Mutating a minibinder against ribosomal protein uS3

The target was bacterial small ribosomal subunit protein uS3.

Target sequence: MNIFTSKAGVVIGRQGAGVQELKAELEKIIGMPVRINIEEVKRPELAAKLVSENIARQLERRINFRRATKLAAQATMNAGAKGIRIEVAGRLNGAEMSRREKLIEGSVPLHTLRADIDYNLATAKTLAGTIGVKVWIYKGERSDR

Starting binder sequence: MRVTVELLGPEGGDYNYAGALRWLDRKYDEADRAAEEGMDPSTALEIYAILDSIYAQVKRRMNQ

Predicted complex (target, then binder):
Amino acid sequence: MNIFTSKAGVVIGRQGAGVQELKAELEKIIGMPVRINIEEVKRPELAAKLVSENIARQLERRINFRRATKLAAQATMNAGAKGIRIEVAGRLNGAEMSRREKLIEGSVPLHTLRADIDYNLATAKTLAGTIGVKVWIYKGERSDR
Amino acid sequence: MRVTVELLGPEGGDYNYAGALRWLDRKYDEADRAAEEGMDPSTALEIYAILDSIYAQVKRRMNQ
């Protein structure tokens, strides 16, 4: 039975029922009790550190980098960011030559002193080598008052 | 969201780690398909975070 229906996020965030199904399936297979603790982090989609680290983990899992970056950008924009820039660099999909790909949604004014831009670099260790994941999230102008 | 996974069985037990890894592969595939079919992006990322946490703990146990 597929428990990853379109309602998994609602269940995880509010009632935990989807998590309990995962827990039960894993316990049955692995043969030991499992505990899963979920701590809510306010607006994780607006934290460049968390976004970049999540993308890096997905690349280590061989998830298509275009899908991973698109999901992250959509989640960040839906959470209220004014823009997001994601750059991935390395041997993408195991390619012989390194390359750099970027995804930009909205506006990311890197040369504006008052812009509240959250930046992080995370690293994915893949079989083909290291991939760098840079994320900039524009949250708006800072108040000088 | 931050996810912590604990494997509560004693260390050194005879546990089906290989089966857990195959189960994880299937769950990642299921999540990928759900995302392609229009699952909410935040929901998809939450599912991946949970699976990643489980994978890390299974791998940690296998390396002892």
């Amino acid at each position: 039975m597929n428990i990853f229906t379109s309602k998994a996020g609602v269940v995880i965030g509010r009632q935990g029922a989807g998590v309990q199904e995962l827990k039960a399936e894993l316990e049955k297979i692995i043969g030991m009790p499992v505990r899963i603790n979920i701590e809510e982090v306010k607006r994780p989609e607006l934290a460049a550190k968390l976004v970049s680290e999540n993308i890096a983990r997905q690349l280590e899992r061989r998830i298509n980098f275009r899908r991973a970056t698109k999901l992250a950008a959509q989640a960040t924009m839906n959470a209220g960011a004014k823009g997001i820039r994601i750059e991935v660099a390395g041997r993408l999909n195991g390619a012989e030559m390194s390359r750099r790909e970027k995804l930009i949604e909205g506006s990311v004014p890197l040369h504006t002193l008052r812009a509240d831009i959250d930046y992080n670099l995370a690293t994915a260790k893949t079989l083909a080598g290291t991939i760098g994941v840079k994320v900039w999230i524009y949250k708006g102008e800072r108040s000088d008052r | 969201m931050r996810v912590t996974v604990e494997l509560l069985g004693p260390e050194g037990g005879d546990y089906n780690y290989a089966g857990a890894l195959r189960w994880l592969d299937r769950k990642y595939d299921e999540a990928d398909r759900a995302a392609e079919e229009g699952m909410d992006p935040s929901t998809a990322l939450e599912i991946y975070a949970i699976l990643d946490s489980i994978y890390a703990q299974v791998k940690r146990r296998m390396n002892q």

Every structure and effect on binding described here came from computation rather than experiment.

The first round made Y17N, A20P and D32M in the binder's first helix, and predicted affinity fell. Binder Y17 had rested on target I30 and M32, where asparagine found no lasting contact, and binder N16 lost its hydrogen bonds to the target backbone. Proline may also have distorted the helix. The starting design remained the template, which changed only when predicted affinity rose.

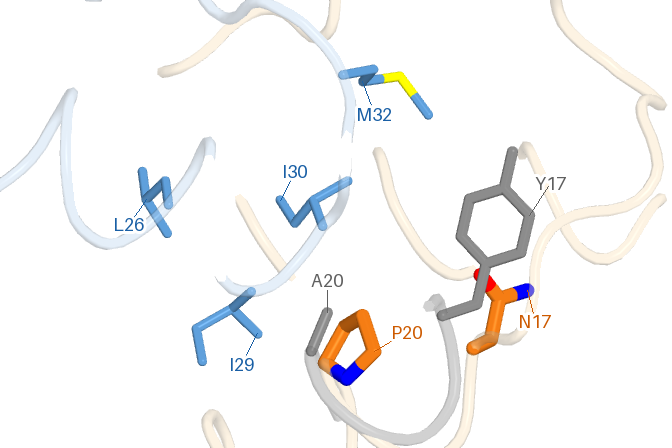
A20P and Y17N near target I29, I30 and M32, with old side chains gray, new ones orange and target residues blue. In every panel, a dashed line is a polar contact in that particular model; the discussion ignores those that don't recur across predictions.

Round two paired V3H in the binder's strand with I50W in its second helix. The predicted effect was negative. Binder I50 had lain against target I38, and tryptophan may have been too bulky there, although neither new side chain could be placed reliably.

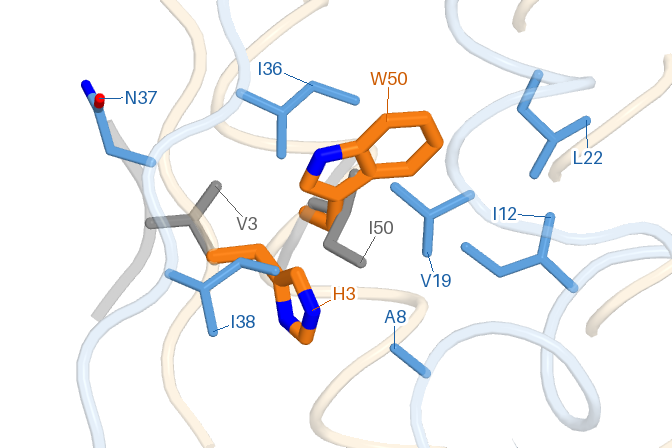
I50W and V3H with target I12, I36 and I38.

With Y28L, A35V and E36D in the first helix, predicted affinity rose in round three. Leucine still touched target R61 without tyrosine's hydrogen bond, valine only grazed target L71, and aspartate preserved the salt bridge to target R67. Binder L51, I54 and V58 gained contacts with target L22, I36 and I30, respectively, suggesting better hydrophobic packing of the second helix. This design became the template.

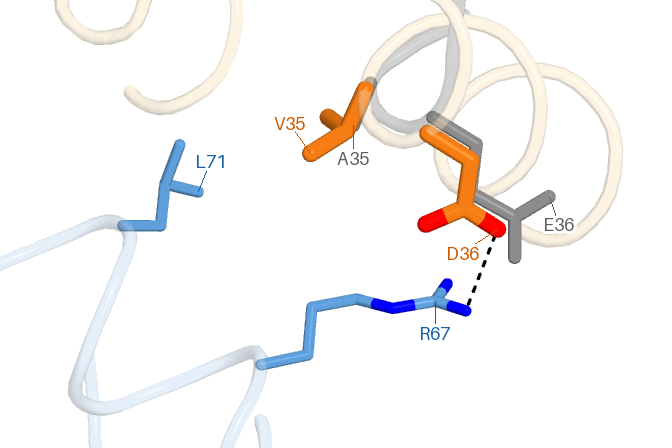
E36D and A35V beside target R67 and L71.

Round four placed P41V, E46Q and I54Y in the second helix, and predicted affinity fell. Valine retained proline's contacts, and glutamine reached target I12. Tyrosine exchanged target L22 for V34, perhaps fitting this hydrophobic patch less comfortably than isoleucine.

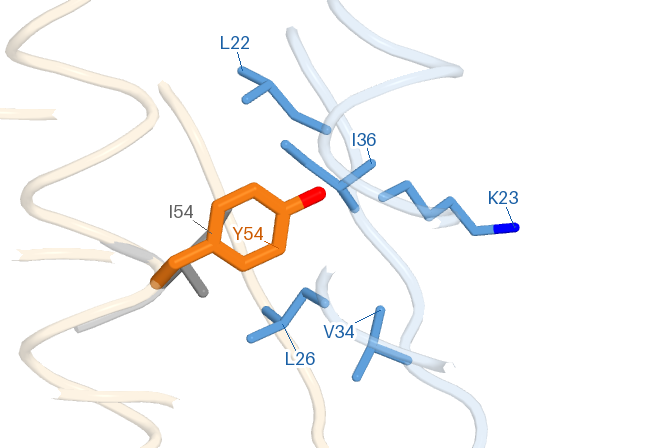
I54Y among target L22, L26, V34 and I36.

The loop mutations L8R and N16S, with Y55Q in the second helix, had a negative predicted effect in round five. Arginine brought a positive charge near target R35, which lost its salt bridge to binder E6, plausibly through repulsion. Serine gave up a hydrogen bond to target I29, and glutamine scarcely reached target R61.

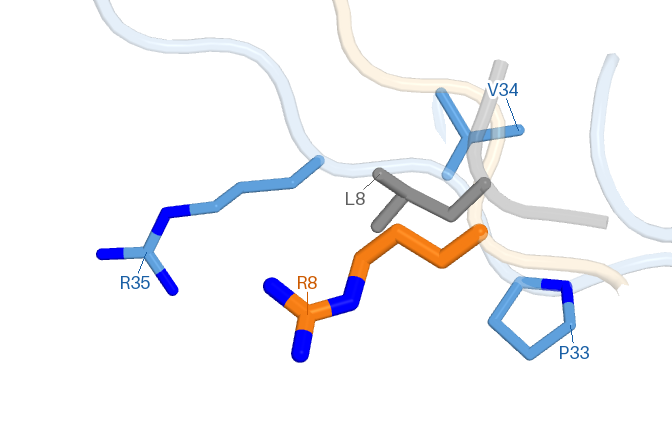
L8R beside target P33, V34 and R35.

Round six tried D32M and Y55R, one in each helix. Predicted affinity fell. Methionine added contacts with target I63 and L71, but arginine replaced an aromatic ring beside target R61 with a like charge, a probable cost.

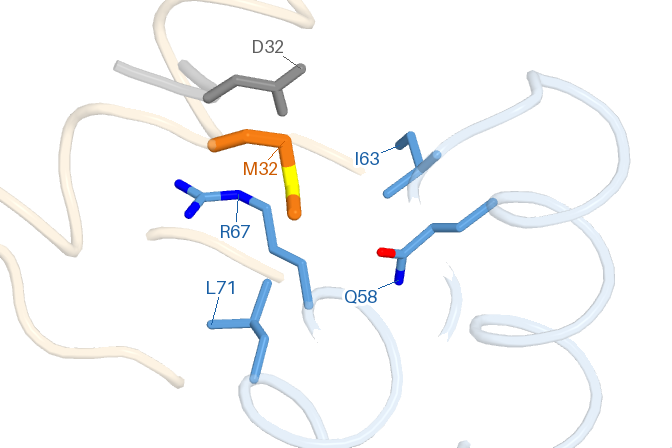
D32M with target I63, R67 and L71.

After E37M in the first helix and A44E in the second, predicted affinity fell sharply in round seven. Binder position 37 had no stable contact either way. Alanine had nestled against target L71, whereas glutamate bonded to target Q58, and binder L45 also left L71. A charged group probably suited this nonpolar spot poorly.

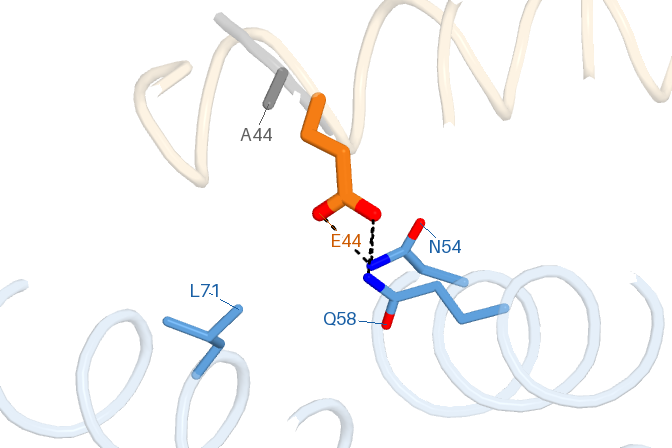
A44E near target N54, Q58 and L71.

Round eight combined Y15F in a loop with T43D and D52Y in the second helix, and the predicted effect was negative. Phenylalanine lost touch with target I30, while binder position 43 remained unengaged. The new tyrosine spread across target R57, Q58 and R61, which may not have repaid the loss of aspartate's salt bridge to R61.

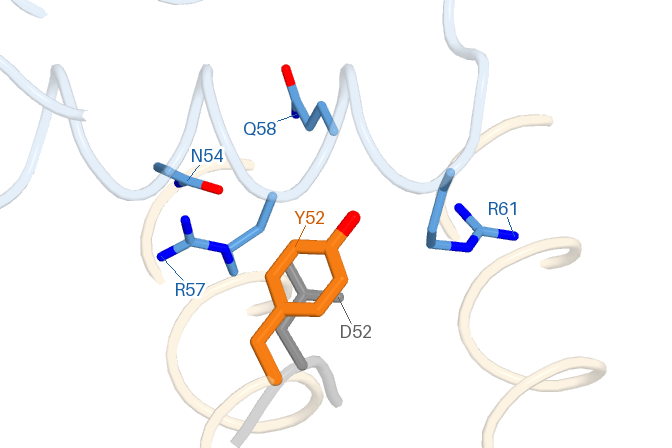
D52Y with target R57, Q58 and R61.

In round nine, D32E and L45I made a conservative change in each helix. Predicted affinity fell. Glutamate added a salt bridge to target R67, and isoleucine met target L71 as leucine had, so the contacts did not explain the decline.

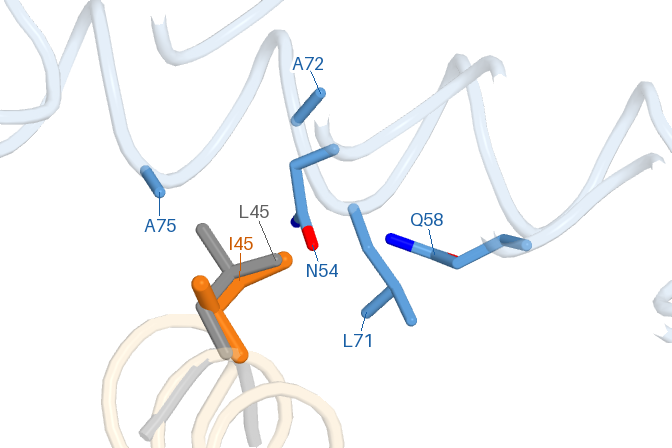
L45I near target N54, L71 and A75.

Round ten brought K27R to the first helix and P41D and Y55F to the second, with a strongly negative predicted effect. Arginine formed a salt bridge with target E25, and phenylalanine stayed on target R61. Aspartate, however, lost proline's contact with target A75, and binder S42 lost its hydrogen bond to target E45. Proline may have helped seat the start of this helix.

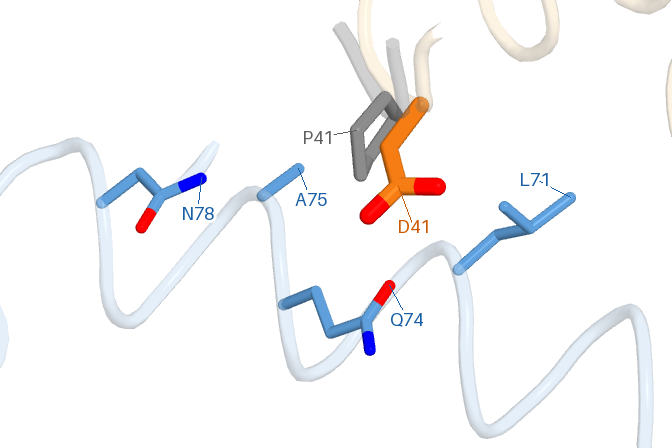
P41D beside target L71, Q74 and A75.

R2K in the strand and P41A in the second helix followed in round eleven, and predicted affinity fell. Lysine kept the backbone hydrogen bond to target E39 but not the salt bridge. Alanine missed target L71, and binder S42 again let go of target E45. Either mutation could have been responsible.

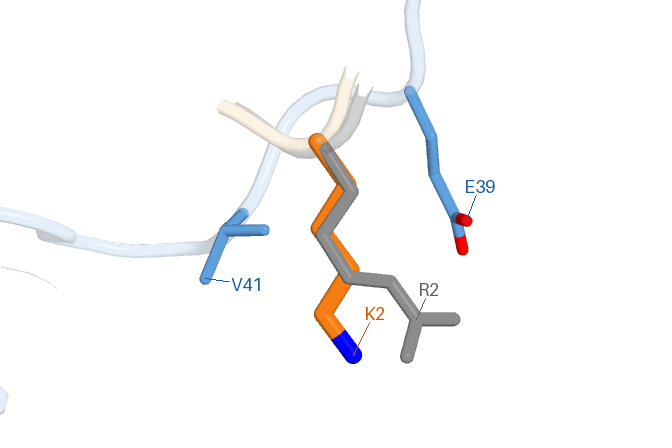
R2K with target E39 and V41.

Round twelve joined M1Y at the amino terminus with I54E in the second helix. Predicted affinity fell steeply. Tyrosine added contacts with target I12 and E40, but glutamate retained only L26 of the target's L22, L26 and I36 patch. Placing a carboxylate among these nonpolar side chains was probably costly.

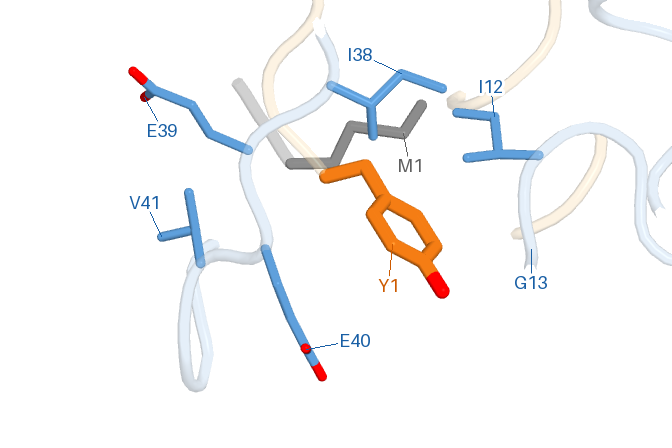
M1Y among target I12, I38 and E40.

For D32Q, A44M and Y55W, the helical mutations of round thirteen, the predicted effect was strongly negative. They still met target R67, L71 and R61, respectively, but binder I54 and V58 parted from target I36 and I30. The larger side chains may have displaced the second helix.

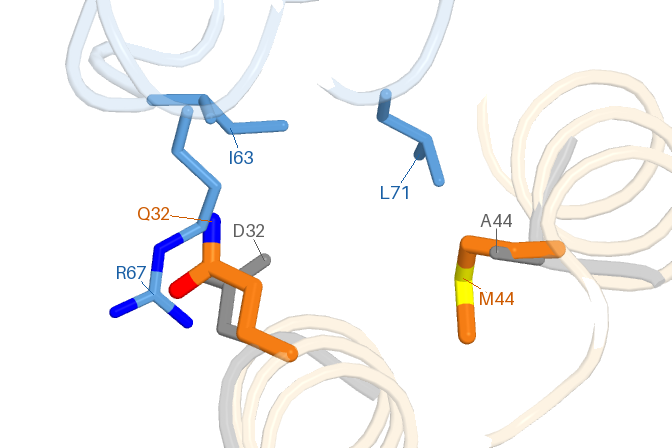
D32Q and A44M near target I63, R67 and L71.

Round fourteen made Y48M and L51F in the second helix, and predicted affinity was essentially unchanged. Methionine surrendered tyrosine's contacts with target Q58 and L71, while phenylalanine stayed on target L22. Gains elsewhere, such as binder V35 meeting target L71, may have compensated. The template stayed as it was.

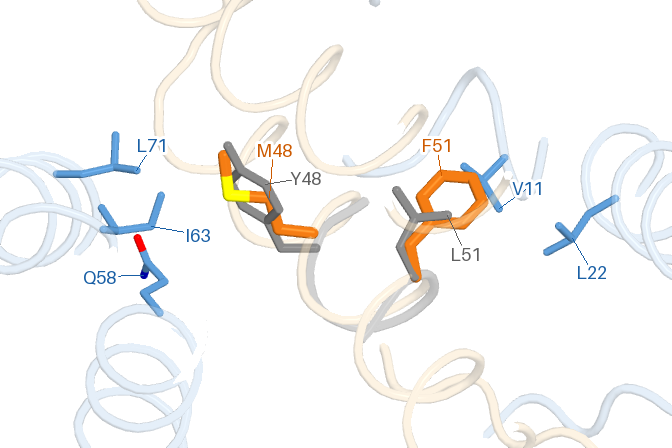
Y48M and L51F with target L22, Q58 and L71.

With T4Y in the strand and E30I and A44Y in the helices, predicted affinity fell in round fifteen. Binder Y4 simply kept the backbone hydrogen bond to target N37, and isoleucine reached target N2. Binder Y44 touched target L71 while binder L45 and Y48 lost it, which suggested crowding.

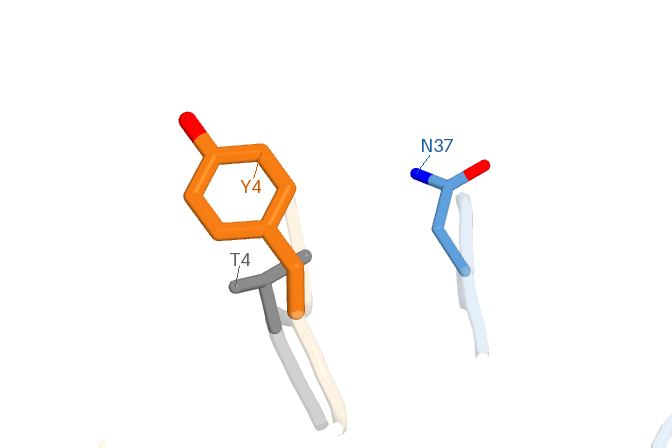
T4Y beside target N37.

Round sixteen introduced Y48I and R61H into the binder's second helix, and predicted affinity fell markedly. Isoleucine kept target Q58 but lost L71, and histidine lacked arginine's contact with target M32. Since binder Y48 had been replaced without a net penalty in round fourteen, suspicion fell on the histidine or on isoleucine's branched shape.

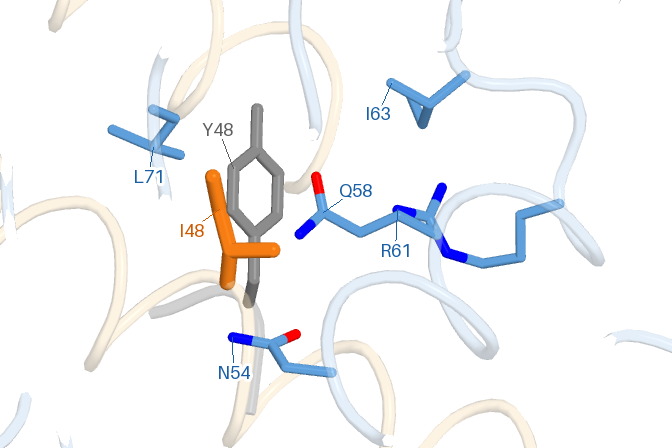
Y48I near target Q58, I63 and L71.

A49I and S53A, both in the second helix, had a positive predicted effect in round seventeen. Neither original residue had engaged the target steadily. Isoleucine now reached target L50, and binder M1 met target P44, plausibly extending the hydrophobic interface. Alanine found no partner but may have stabilized the helix. Both mutations entered the template.

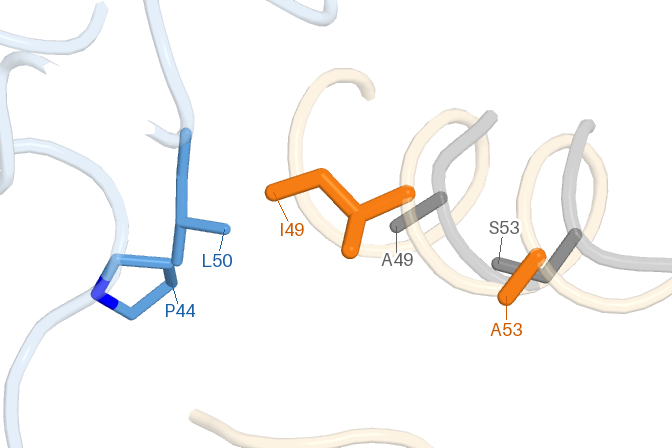
A49I and S53A with target P44 and L50.

Round eighteen made G13F in a loop and Q57E in the second helix. Predicted affinity rose. Neither position had a lasting target contact before or after, and although binder I47 gained one with target F4, the cause remained unclear. This pair was also carried forward.

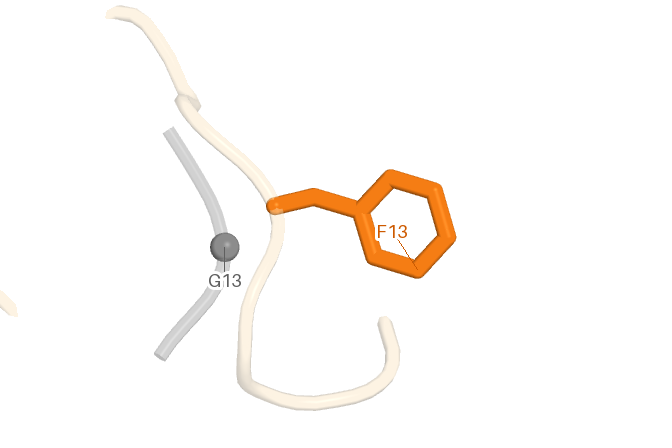
G13F, with no target residue close enough to draw.

In round nineteen, A44F, L45K and V58I altered the second helix, and the predicted effect was strongly negative. Phenylalanine pressed on target L71, lysine traded leucine's packing against target E45 and N54 for a salt bridge to E45, and isoleucine stayed on target I30. Binder M1 lost its hold on target K42 and P44, possibly because added bulk shifted the binder.

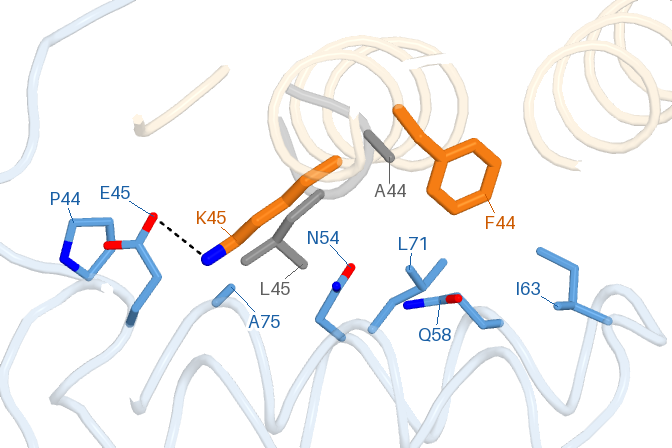
L45K and A44F with target E45, N54 and L71.

The best design was therefore the template from round eighteen, carrying G13F, Y28L, A35V, E36D, A49I, S53A and Q57E. Its predicted affinity was far above that of the start, and its interface was modelled with confidence.

Final binder sequence: MRVTVELLGPEGFDYNYAGALRWLDRKLDEADRAVDEGMDPSTALEIYIILDAIYAEVKRRMNQ

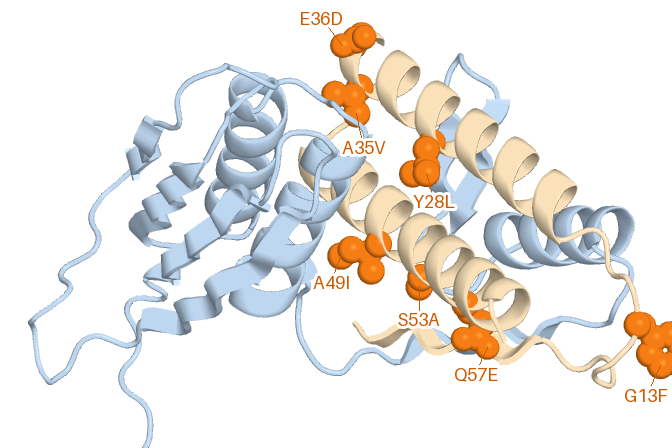
The final complex, with the target pale blue, the binder pale orange and mutated side chains as orange spheres.

For this target, the predictions favored a binder whose positions 2, 4, 6 and 8 pair through the backbone with target E39, N37, R35 and P33. They also favored nonpolar cover for the target surface from L22 to I38, supplied by binder Y17, A20, W23, I50, L51, I54 and V58, with binder I49 extending to target P44 and L50. Acidic side chains at binder positions 6, 29, 32 and 36 complemented target R35, R61 and R67. Near target L71, the preferred design kept proline at binder position 41 and a small alanine at 44.

The predictions disfavored positive charges beside target arginines, bulk or charge at binder position 44, glutamate or tyrosine at 54, and every design that replaced binder D32, P41, L45 or Y55. Because mutations always came in groups, these preferences remain inferences about individual positions.